The target is the sulfur carrier subunit of a bacterial molybdopterin synthase, a small protein that supplies sulfur for making the molybdenum cofactor. The modelled binding site spans two helical stretches, the loops beside them and the C-terminal tail.

Target sequence: MQIQVHFYSYFKDLTGCTDTIETLTDGSTIDTLLKQLIERFPKLGGMQNSTLIAVGVEYQGRSYVLKAGDQVSLFPPVQGG

The binder is an antibody Fv, numbered sequentially along each chain, and it starts as: VH: QITLKESGPTLVKPTQTLTLTCTVSGFSLTDAAVNWIRQPPGKALEWLGVIFPRGYTFYNAAFMSRLTITKDNSKNQVVLTMNNMDPVDTATYYCAREPPYASPFGLDYWGQGTLVTVSS VL: DIQMTQSPSSLSASVGDRVTITCKASQDVEDILAWYQQKPGKAPKLLIYDASNRHTGVPDRFSGSGYGTDFTFTISSLQPEDIATYFCQQDNSLPYTFGQGTKLEIK

Predicted starting complex, target first:
Amino acid sequence: MQIQVHFYSYFKDLTGCTDTIETLTDGSTIDTLLKQLIERFPKLGGMQNSTLIAVGVEYQGRSYVLKAGDQVSLFPPVQGG
Amino acid sequence: QITLKESGPTLVKPTQTLTLTCTVSGFSLTDAAVNWIRQPPGKALEWLGVIFPRGYTFYNAAFMSRLTITKDNSKNQVVLTMNNMDPVDTATYYCAREPPYASPFGLDYWGQGTLVTVSS
Amino acid sequence: DIQMTQSPSSLSASVGDRVTITCKASQDVEDILAWYQQKPGKAPKLLIYDASNRHTGVPDRFSGSGYGTDFTFTISSLQPEDIATYFCQQDNSLPYTFGQGTKLEIK
């Protein structure tokens, strides 16, 4: 299945792109997607525990099972004062 | 030849705002991030923050309330602004290049540094 | 924030000695760790990136190893010009953080 991924804020600079399409085995979770992305974009690895992940308009956890055509957005944490 | 050079005042009074300029050569600010680091005399390096090629910033939380990093890509300049200076902020200030995301990690080129003294 | 702890804080060695410095991260940083040399009054100079790769122009006597949280920096045969303070730094996750440094002296 193909999953569209959107990078926000400085994640665009960490990856060198705004979007990517990832091919995953059907039934793969967000956790599997993140591991695949980190292999391609190593600087994301240090941020994985603080990364906010949305599918469509809803934030989801790493155990969420992805569906073909899902839109996944990755946000870094907001720096608070 | 890649170079970075810090410039600005060397003496600042308490409560004043520090403004330092990092002028870069041999690379484009659209291709690499620039980090600011300081070192109080005789002490360890302290990371202050980074400005990425697209202009996003990330600051050390300890300085975030009074630190701003900006840049002008066409002038090859990165500007550090730090408000409300205190004598404990006396340090040598460095700018350093962080290579593009696909390159080896680390801060591969550093400026010579500029000592900023904060005193009455 | 990821704390980087170096050992020892200082050491003395003779020319020709093998010197080893360690760096421990409070969290997994993979191999995204750099080593810097700072001579008195000078800016830091990158020696090792990604735990084990020498930066351009760095002599073969400098090496690094490690993965995860435990890292080692080695000078195989100490030279007089190696008098400096050595720092590790993780650039795996923001904010980037430095070790406190290891001051190396020749006895």

Structures and outcomes alike are computed rather than measured, with each effect coming from a comparison of how predicted interfaces score. The baseline is the best design so far, initially the starting one.

## Variant 1: light-chain 92

Light-chain Asn92Phe, in CDR-L3, is predicted to be helpful and becomes the baseline. The asparagine hydrogen-bonds to the backbone of target Gly46, whereas the phenylalanine lies against target Gly45 and Gly46. Glycines leave the backbone exposed, which probably offers a good resting place for a flat ring. Nearby, light-chain Ser93 gains a hydrogen bond to the target Gly46 backbone and light-chain Leu94 reaches target Met47, although light-chain Tyr96 loses its hydrogen bond to target Lys43.

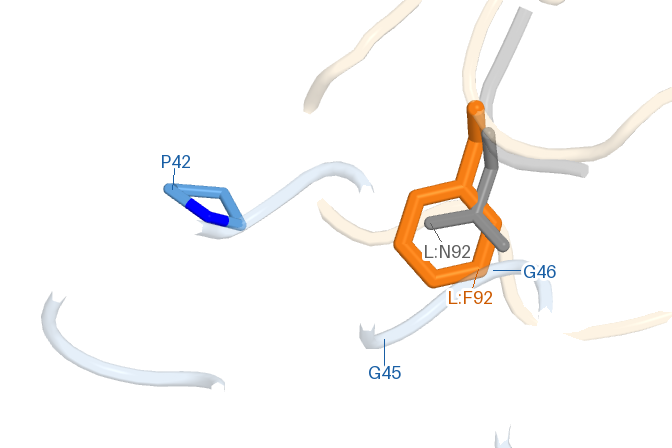
Light-chain Asn92Phe, with the old side chain in gray, the new one in orange and target Pro42, Gly45 and Gly46 in blue. Dashes in these pictures mark polar contacts in a single prediction; only those that persist from model to model count as bonds in the text.

## Variant 2: light-chain 31

Light-chain Asp31Tyr, in CDR-L1, is predicted to be harmless but brings no gain, so the baseline stays. Neither side chain keeps a consistent contact with the target, which may be why trading a charge for a ring matters so little.

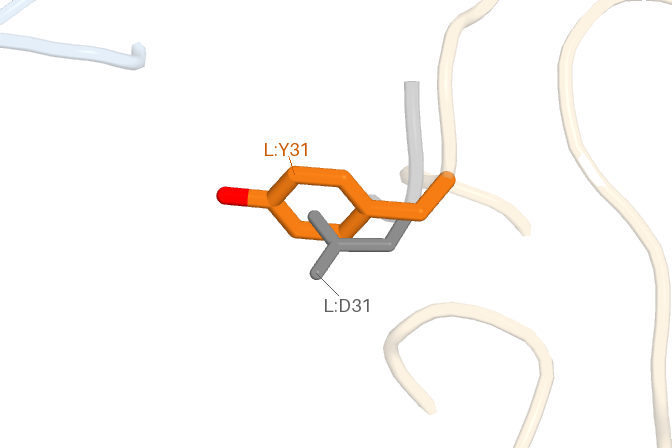
Light-chain Asp31Tyr, with no target residue near enough to be drawn.

## Variant 3: heavy-chain 54 and light-chain 92

Heavy-chain Arg54His with light-chain Phe92Tyr outperforms the baseline in silico, and both changes are carried forward. In CDR-H2, the arginine forms a salt bridge with target Asp13 and contacts target Lys12. Histidine gives these up and hydrogen-bonds to Asp13, keeping the packing and backbone hydrogen bond with that residue.

The tyrosine still covers target Gly45 and Gly46 and adds a hydrogen bond to the Gly45 backbone. Target Lys43 also gains hydrogen bonds with light-chain Tyr96 and the backbone of light-chain Asp91. This comparison alone cannot divide the credit between the changes.

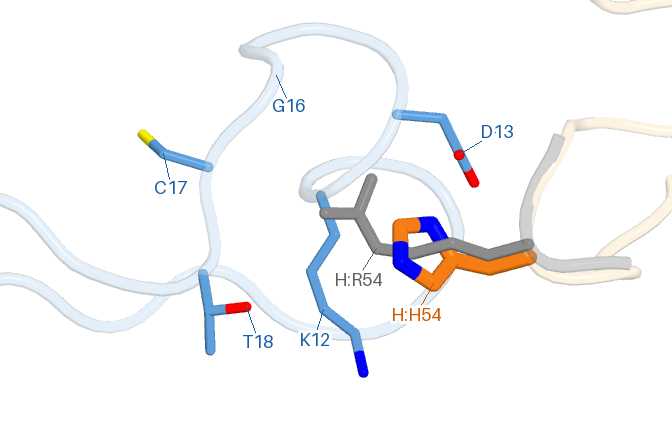
Heavy-chain Arg54His beside target Lys12, Asp13, Gly16, Cys17 and Thr18.

## Variant 4: light-chain 30

With light-chain Glu30Arg, in CDR-L1, the design is superior by the score and becomes the new baseline. The glutamate has no lasting target contact, and the arginine only grazes target Ile38 and Pro42. Light-chain Tyr92 meanwhile gains a hydrogen bond to the target Gly46 backbone. With so little direct contact, the benefit may come from better seating of CDR-L3 or from the reversed charge.

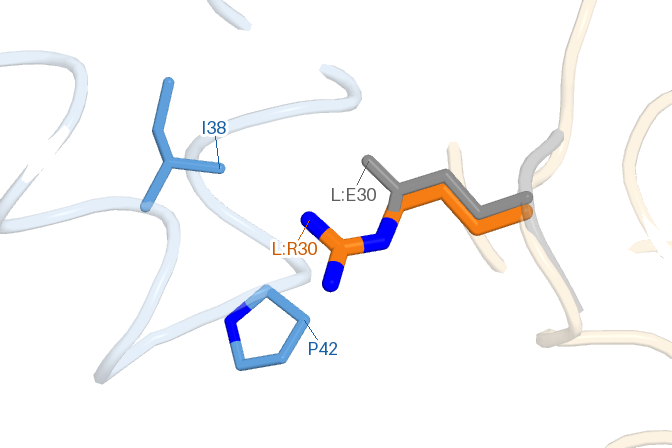
Light-chain Glu30Arg near target Ile38 and Pro42.

## Variant 5: heavy-chain 52

Heavy-chain Phe52Asn, in CDR-H2, is predicted to be very harmful and is dropped. The phenylalanine nestles against target Tyr10, Asp13 and Leu14. The variant yields no reliable binding geometry, so its contacts cannot be read, but a small polar amide presumably cannot replace a ring on this largely nonpolar patch.

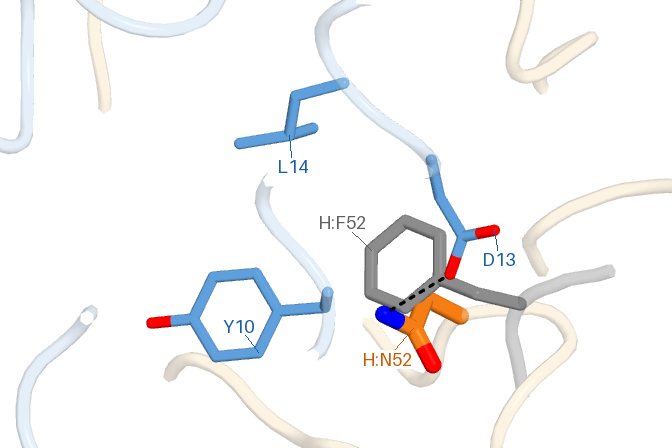
Heavy-chain Phe52Asn with target Tyr10, Asp13 and Leu14.

## Variant 6: heavy-chain 52 and 104

Combining heavy-chain Phe52Arg and Pro104Tyr gives a design that greatly underperforms in silico, and neither change is kept. The first replaces the ring beside target Tyr10 and Leu14 with a flexible, charged chain. The second enlarges a CDR-H3 residue that only brushes target Lys43. The binder cannot be placed with confidence. Losing the phenylalanine again is a plausible cause, though the tyrosine may contribute.

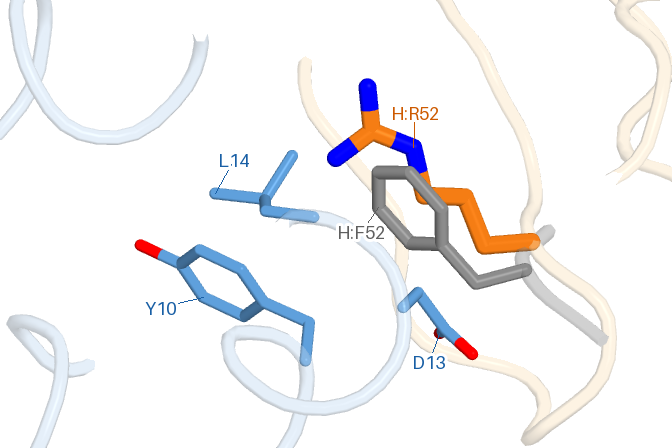
Heavy-chain Phe52Arg with target Tyr10, Asp13 and Leu14.

## Variant 7: heavy-chain 54

Heavy-chain His54Arg, a return to the starting residue, is inferior by the score, so histidine stays. Arginine recovers its salt bridge with target Asp13 and its contacts with target Lys12, but heavy-chain Tyr56 loses the packing and hydrogen bond it makes with Lys12 in the baseline. This single change shows that histidine is favored in its own right, perhaps because it leaves Lys12 available to the tyrosine. A salt bridge has to be weighed against what its neighbors lose.

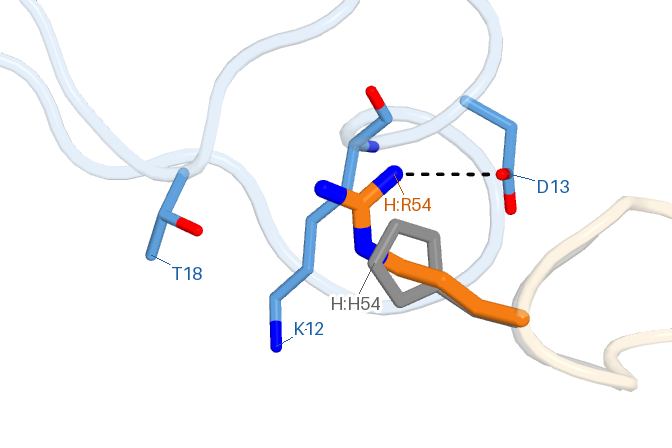
Heavy-chain His54Arg beside target Lys12, Asp13 and Thr18.

## Variant 8: heavy-chain 57 and light-chain 30

The pairing of heavy-chain Thr57Trp with light-chain Arg30Leu is predicted to be harmful and is set aside. In CDR-H2, the threonine skims target Tyr10 and Gln79, while the tryptophan lies along the target's tail from Gln79 to Gly81 and forms a main-chain hydrogen bond with Gly80. Heavy-chain Tyr56 also reaches target Gly81, but heavy-chain Met64 loses target Gln79. The leucine retains only a faint contact with target Pro42.

Holding a flexible tail in place may cost more than it returns, or the arginine may be missed. The paired changes leave this open.

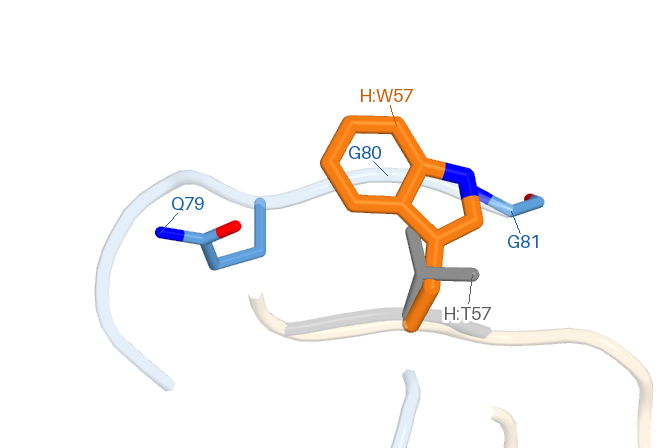
Heavy-chain Thr57Trp alongside target Gln79, Gly80 and Gly81.

## Variant 9: heavy-chain 58

Heavy-chain Phe58Ile, in CDR-H2, underperforms by a wide margin in silico and is not kept. Isoleucine touches target Tyr10 and Gln79 just as phenylalanine does, and heavy-chain Tyr101 even gains a hydrogen bond to the target Arg40 backbone. The contacts therefore do not explain the loss. A broad ring may simply fit against Tyr10 better than a branched chain.

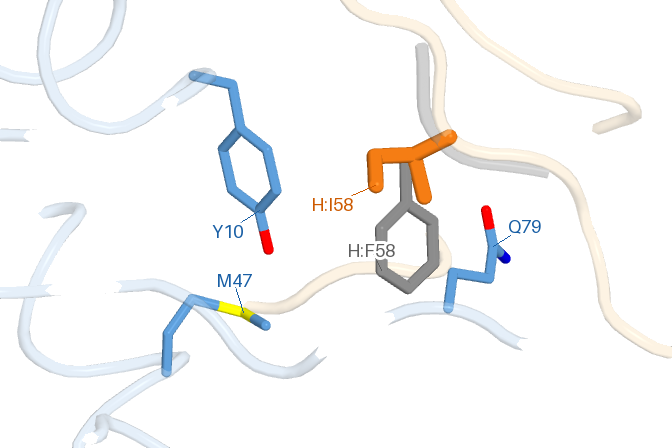
Heavy-chain Phe58Ile with target Tyr10, Met47 and Gln79.

## Variant 10: light-chain 91 and 92

Light-chain Asp91Glu plus Tyr92Asn is far inferior by the score, leaving the baseline unchanged. The aspartate holds target Lys43 through a salt bridge and a backbone hydrogen bond. Glutamate has the same charge yet makes no stable contact, suggesting that length matters here. The asparagine forms a main-chain hydrogen bond with target Gly46 but lacks the ring's packing, and light-chain Tyr96 lets go of Lys43.

New contacts, from heavy-chain Pro99 to target Lys43 and from light-chain Arg30 to target Pro42 and Gly45, evidently do not compensate. Either change could account for most of the loss.

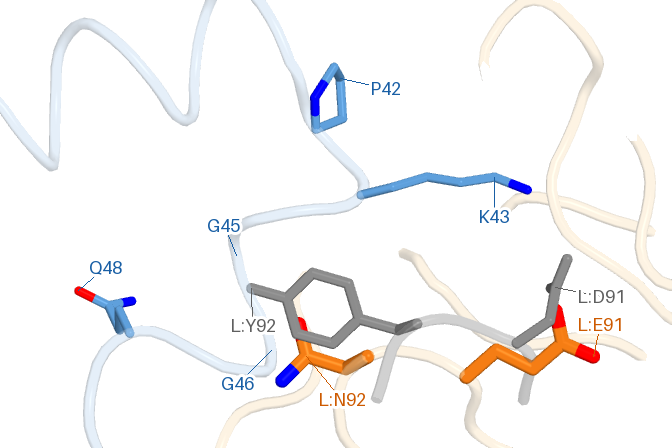
Light-chain Asp91Glu and Tyr92Asn facing target Pro42, Lys43, Gly45, Gly46 and Gln48.

## Variant 11: light-chain 91 and 92

Light-chain Asp91Met together with Tyr92Gln is predicted to be strongly harmful, and both are discarded. Methionine has no charge to pair with target Lys43, and glutamine has no ring to cover target Gly45 and Gly46. No trustworthy arrangement of the complex emerges, so these reasons are inferred from the baseline's contacts alone.

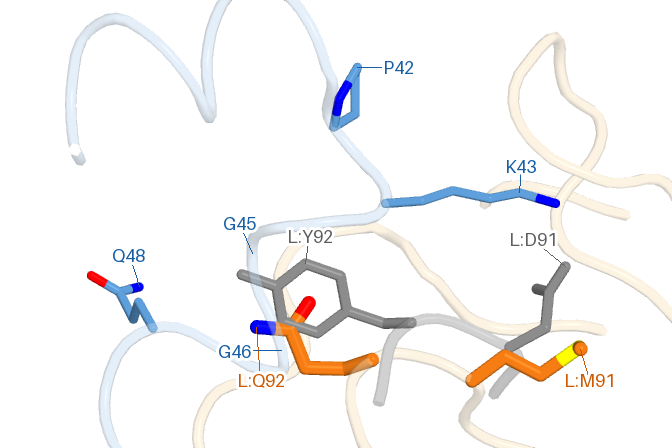
Light-chain Asp91Met and Tyr92Gln facing target Pro42, Lys43, Gly45, Gly46 and Gln48.

## Variant 12: light-chain 92

On its own, light-chain Tyr92Leu underperforms in silico, so tyrosine remains. Leucine rests against target Pro42, giving up the packing and backbone hydrogen bonds at target Gly45 and Gly46. Hydrophobicity alone seems insufficient, and the results with phenylalanine and tyrosine point to a preference for a flat ring.

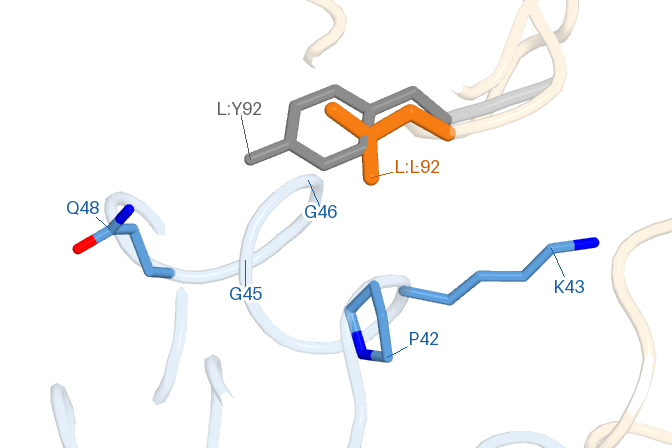
Light-chain Tyr92Leu near target Pro42, Lys43, Gly45, Gly46 and Gln48.

## Variant 13: heavy-chain 53 and light-chain 30

A design carrying heavy-chain Pro53His and light-chain Arg30Trp is greatly inferior by the score and is not adopted. In CDR-H2, histidine keeps the proline's contact with target Asp13 and adds hydrogen bonds to it. Tryptophan sits more fully on target Ile38 and Pro42 than arginine does, and heavy-chain His54 reaches target Lys12. These gains leave the outcome unexplained. Proline's rigidity may shape its loop, or the arginine's charge may matter, but neither is tested alone here.

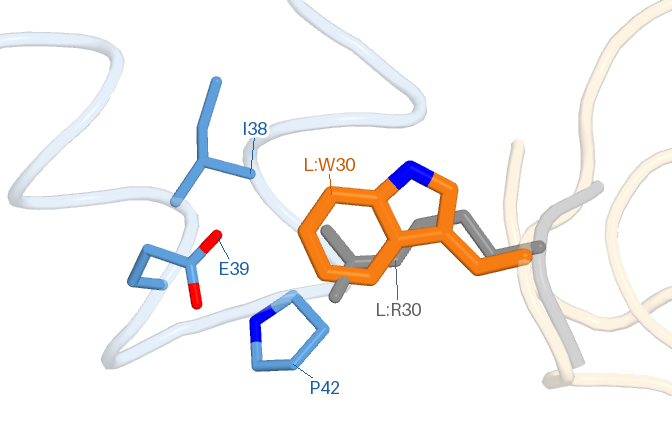
Light-chain Arg30Trp beside target Ile38, Glu39 and Pro42.

## Variant 14: heavy-chain 54

Heavy-chain His54Lys is predicted to be harmful, and the baseline holds. Lysine lies against target Lys12 and Asp13 without histidine's hydrogen bonds to Asp13, and heavy-chain Tyr56 no longer packs against Lys12. As with arginine, a long positive side chain appears to compete with that tyrosine.

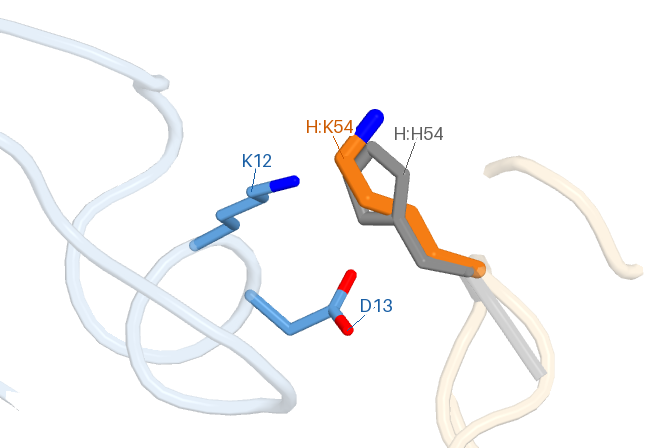
Heavy-chain His54Lys beside target Lys12 and Asp13.

## Variant 15: heavy-chain 54 and 58

When heavy-chain His54Lys is joined by heavy-chain Phe58Thr, the design severely underperforms in silico and is dropped. The lysine again forfeits the hydrogen bonds to target Asp13, and heavy-chain Tyr56 again loses its packing with target Lys12. Threonine still touches target Tyr10 and swaps packing against target Gln79 for a hydrogen bond. The loss exceeds that of lysine alone, which supports the need for a ring at heavy-chain position 58.

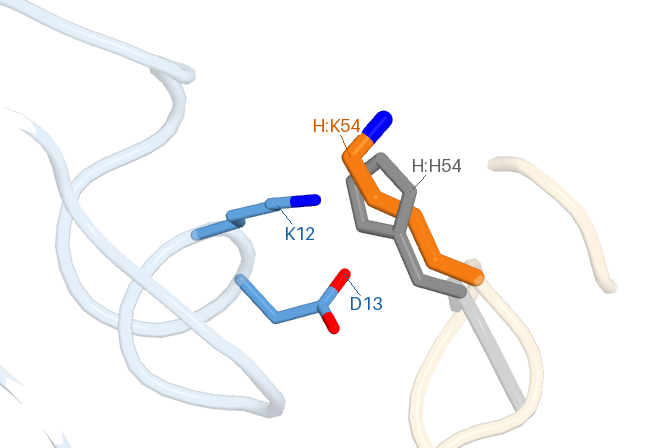
The heavy-chain His54Lys change of this variant, with target Lys12 and Asp13.

## Variant 16: heavy-chain 59

Heavy-chain Tyr59Leu, in CDR-H2, is about level with the baseline by the score, so tyrosine is retained. Both residues hydrogen-bond to target Gln79 through their own backbone, which probably explains the tolerance for a different side chain.

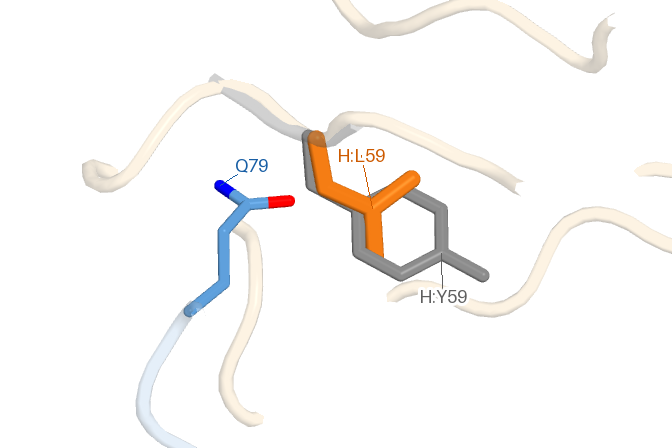
Heavy-chain Tyr59Leu next to target Gln79.

## The resulting design and the target's preferences

The best design overall is variant 4, which differs from the start by heavy-chain Arg54His and light-chain Glu30Arg and Asn92Tyr. It far outperforms the start in silico, and its interface is predicted with moderate confidence.

Final sequence: VH: QITLKESGPTLVKPTQTLTLTCTVSGFSLTDAAVNWIRQPPGKALEWLGVIFPHGYTFYNAAFMSRLTITKDNSKNQVVLTMNNMDPVDTATYYCAREPPYASPFGLDYWGQGTLVTVSS VL: DIQMTQSPSSLSASVGDRVTITCKASQDVRDILAWYQQKPGKAPKLLIYDASNRHTGVPDRFSGSGYGTDFTFTISSLQPEDIATYFCQQDYSLPYTFGQGTKLEIK

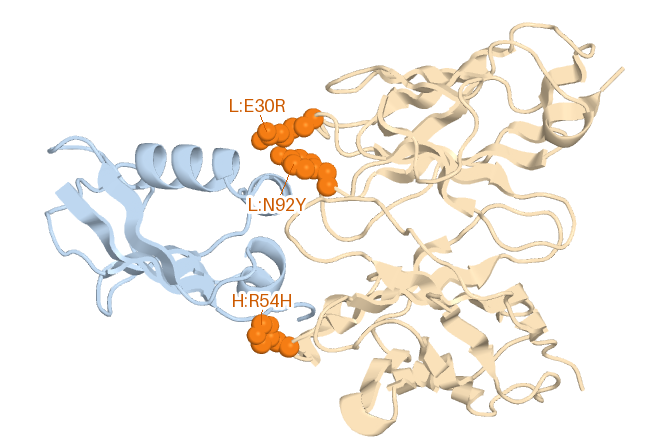
The whole final complex, with the target in pale blue, the binder in pale orange and side chains that differ from the start as orange spheres.

On the heavy chain, the predictions favor aromatic rings at Phe52 and Phe58, both packed against target Tyr10. They prefer a compact, hydrogen-bonding histidine at position 54, facing target Asp13 while heavy-chain Tyr56 engages target Lys12.

On the light chain, they favor a ring at position 92 over target Gly45 and Gly46, where tyrosine also offers hydrogen bonds, and arginine over glutamate at position 30. Light-chain Asp91, which surrounds target Lys43 along with light-chain Tyr96 and heavy-chain Glu98, looks worth preserving. So does heavy-chain Pro53, although neither it nor Asp91 is ever changed alone. Light-chain position 31 and heavy-chain position 59 tolerate the one replacement tried at each.

The predictions argue against replacing the packed rings with small, aliphatic or charged side chains, and against long positive residues at heavy-chain position 54. They also give no support to adding bulk at the edge of the site merely to gain contacts.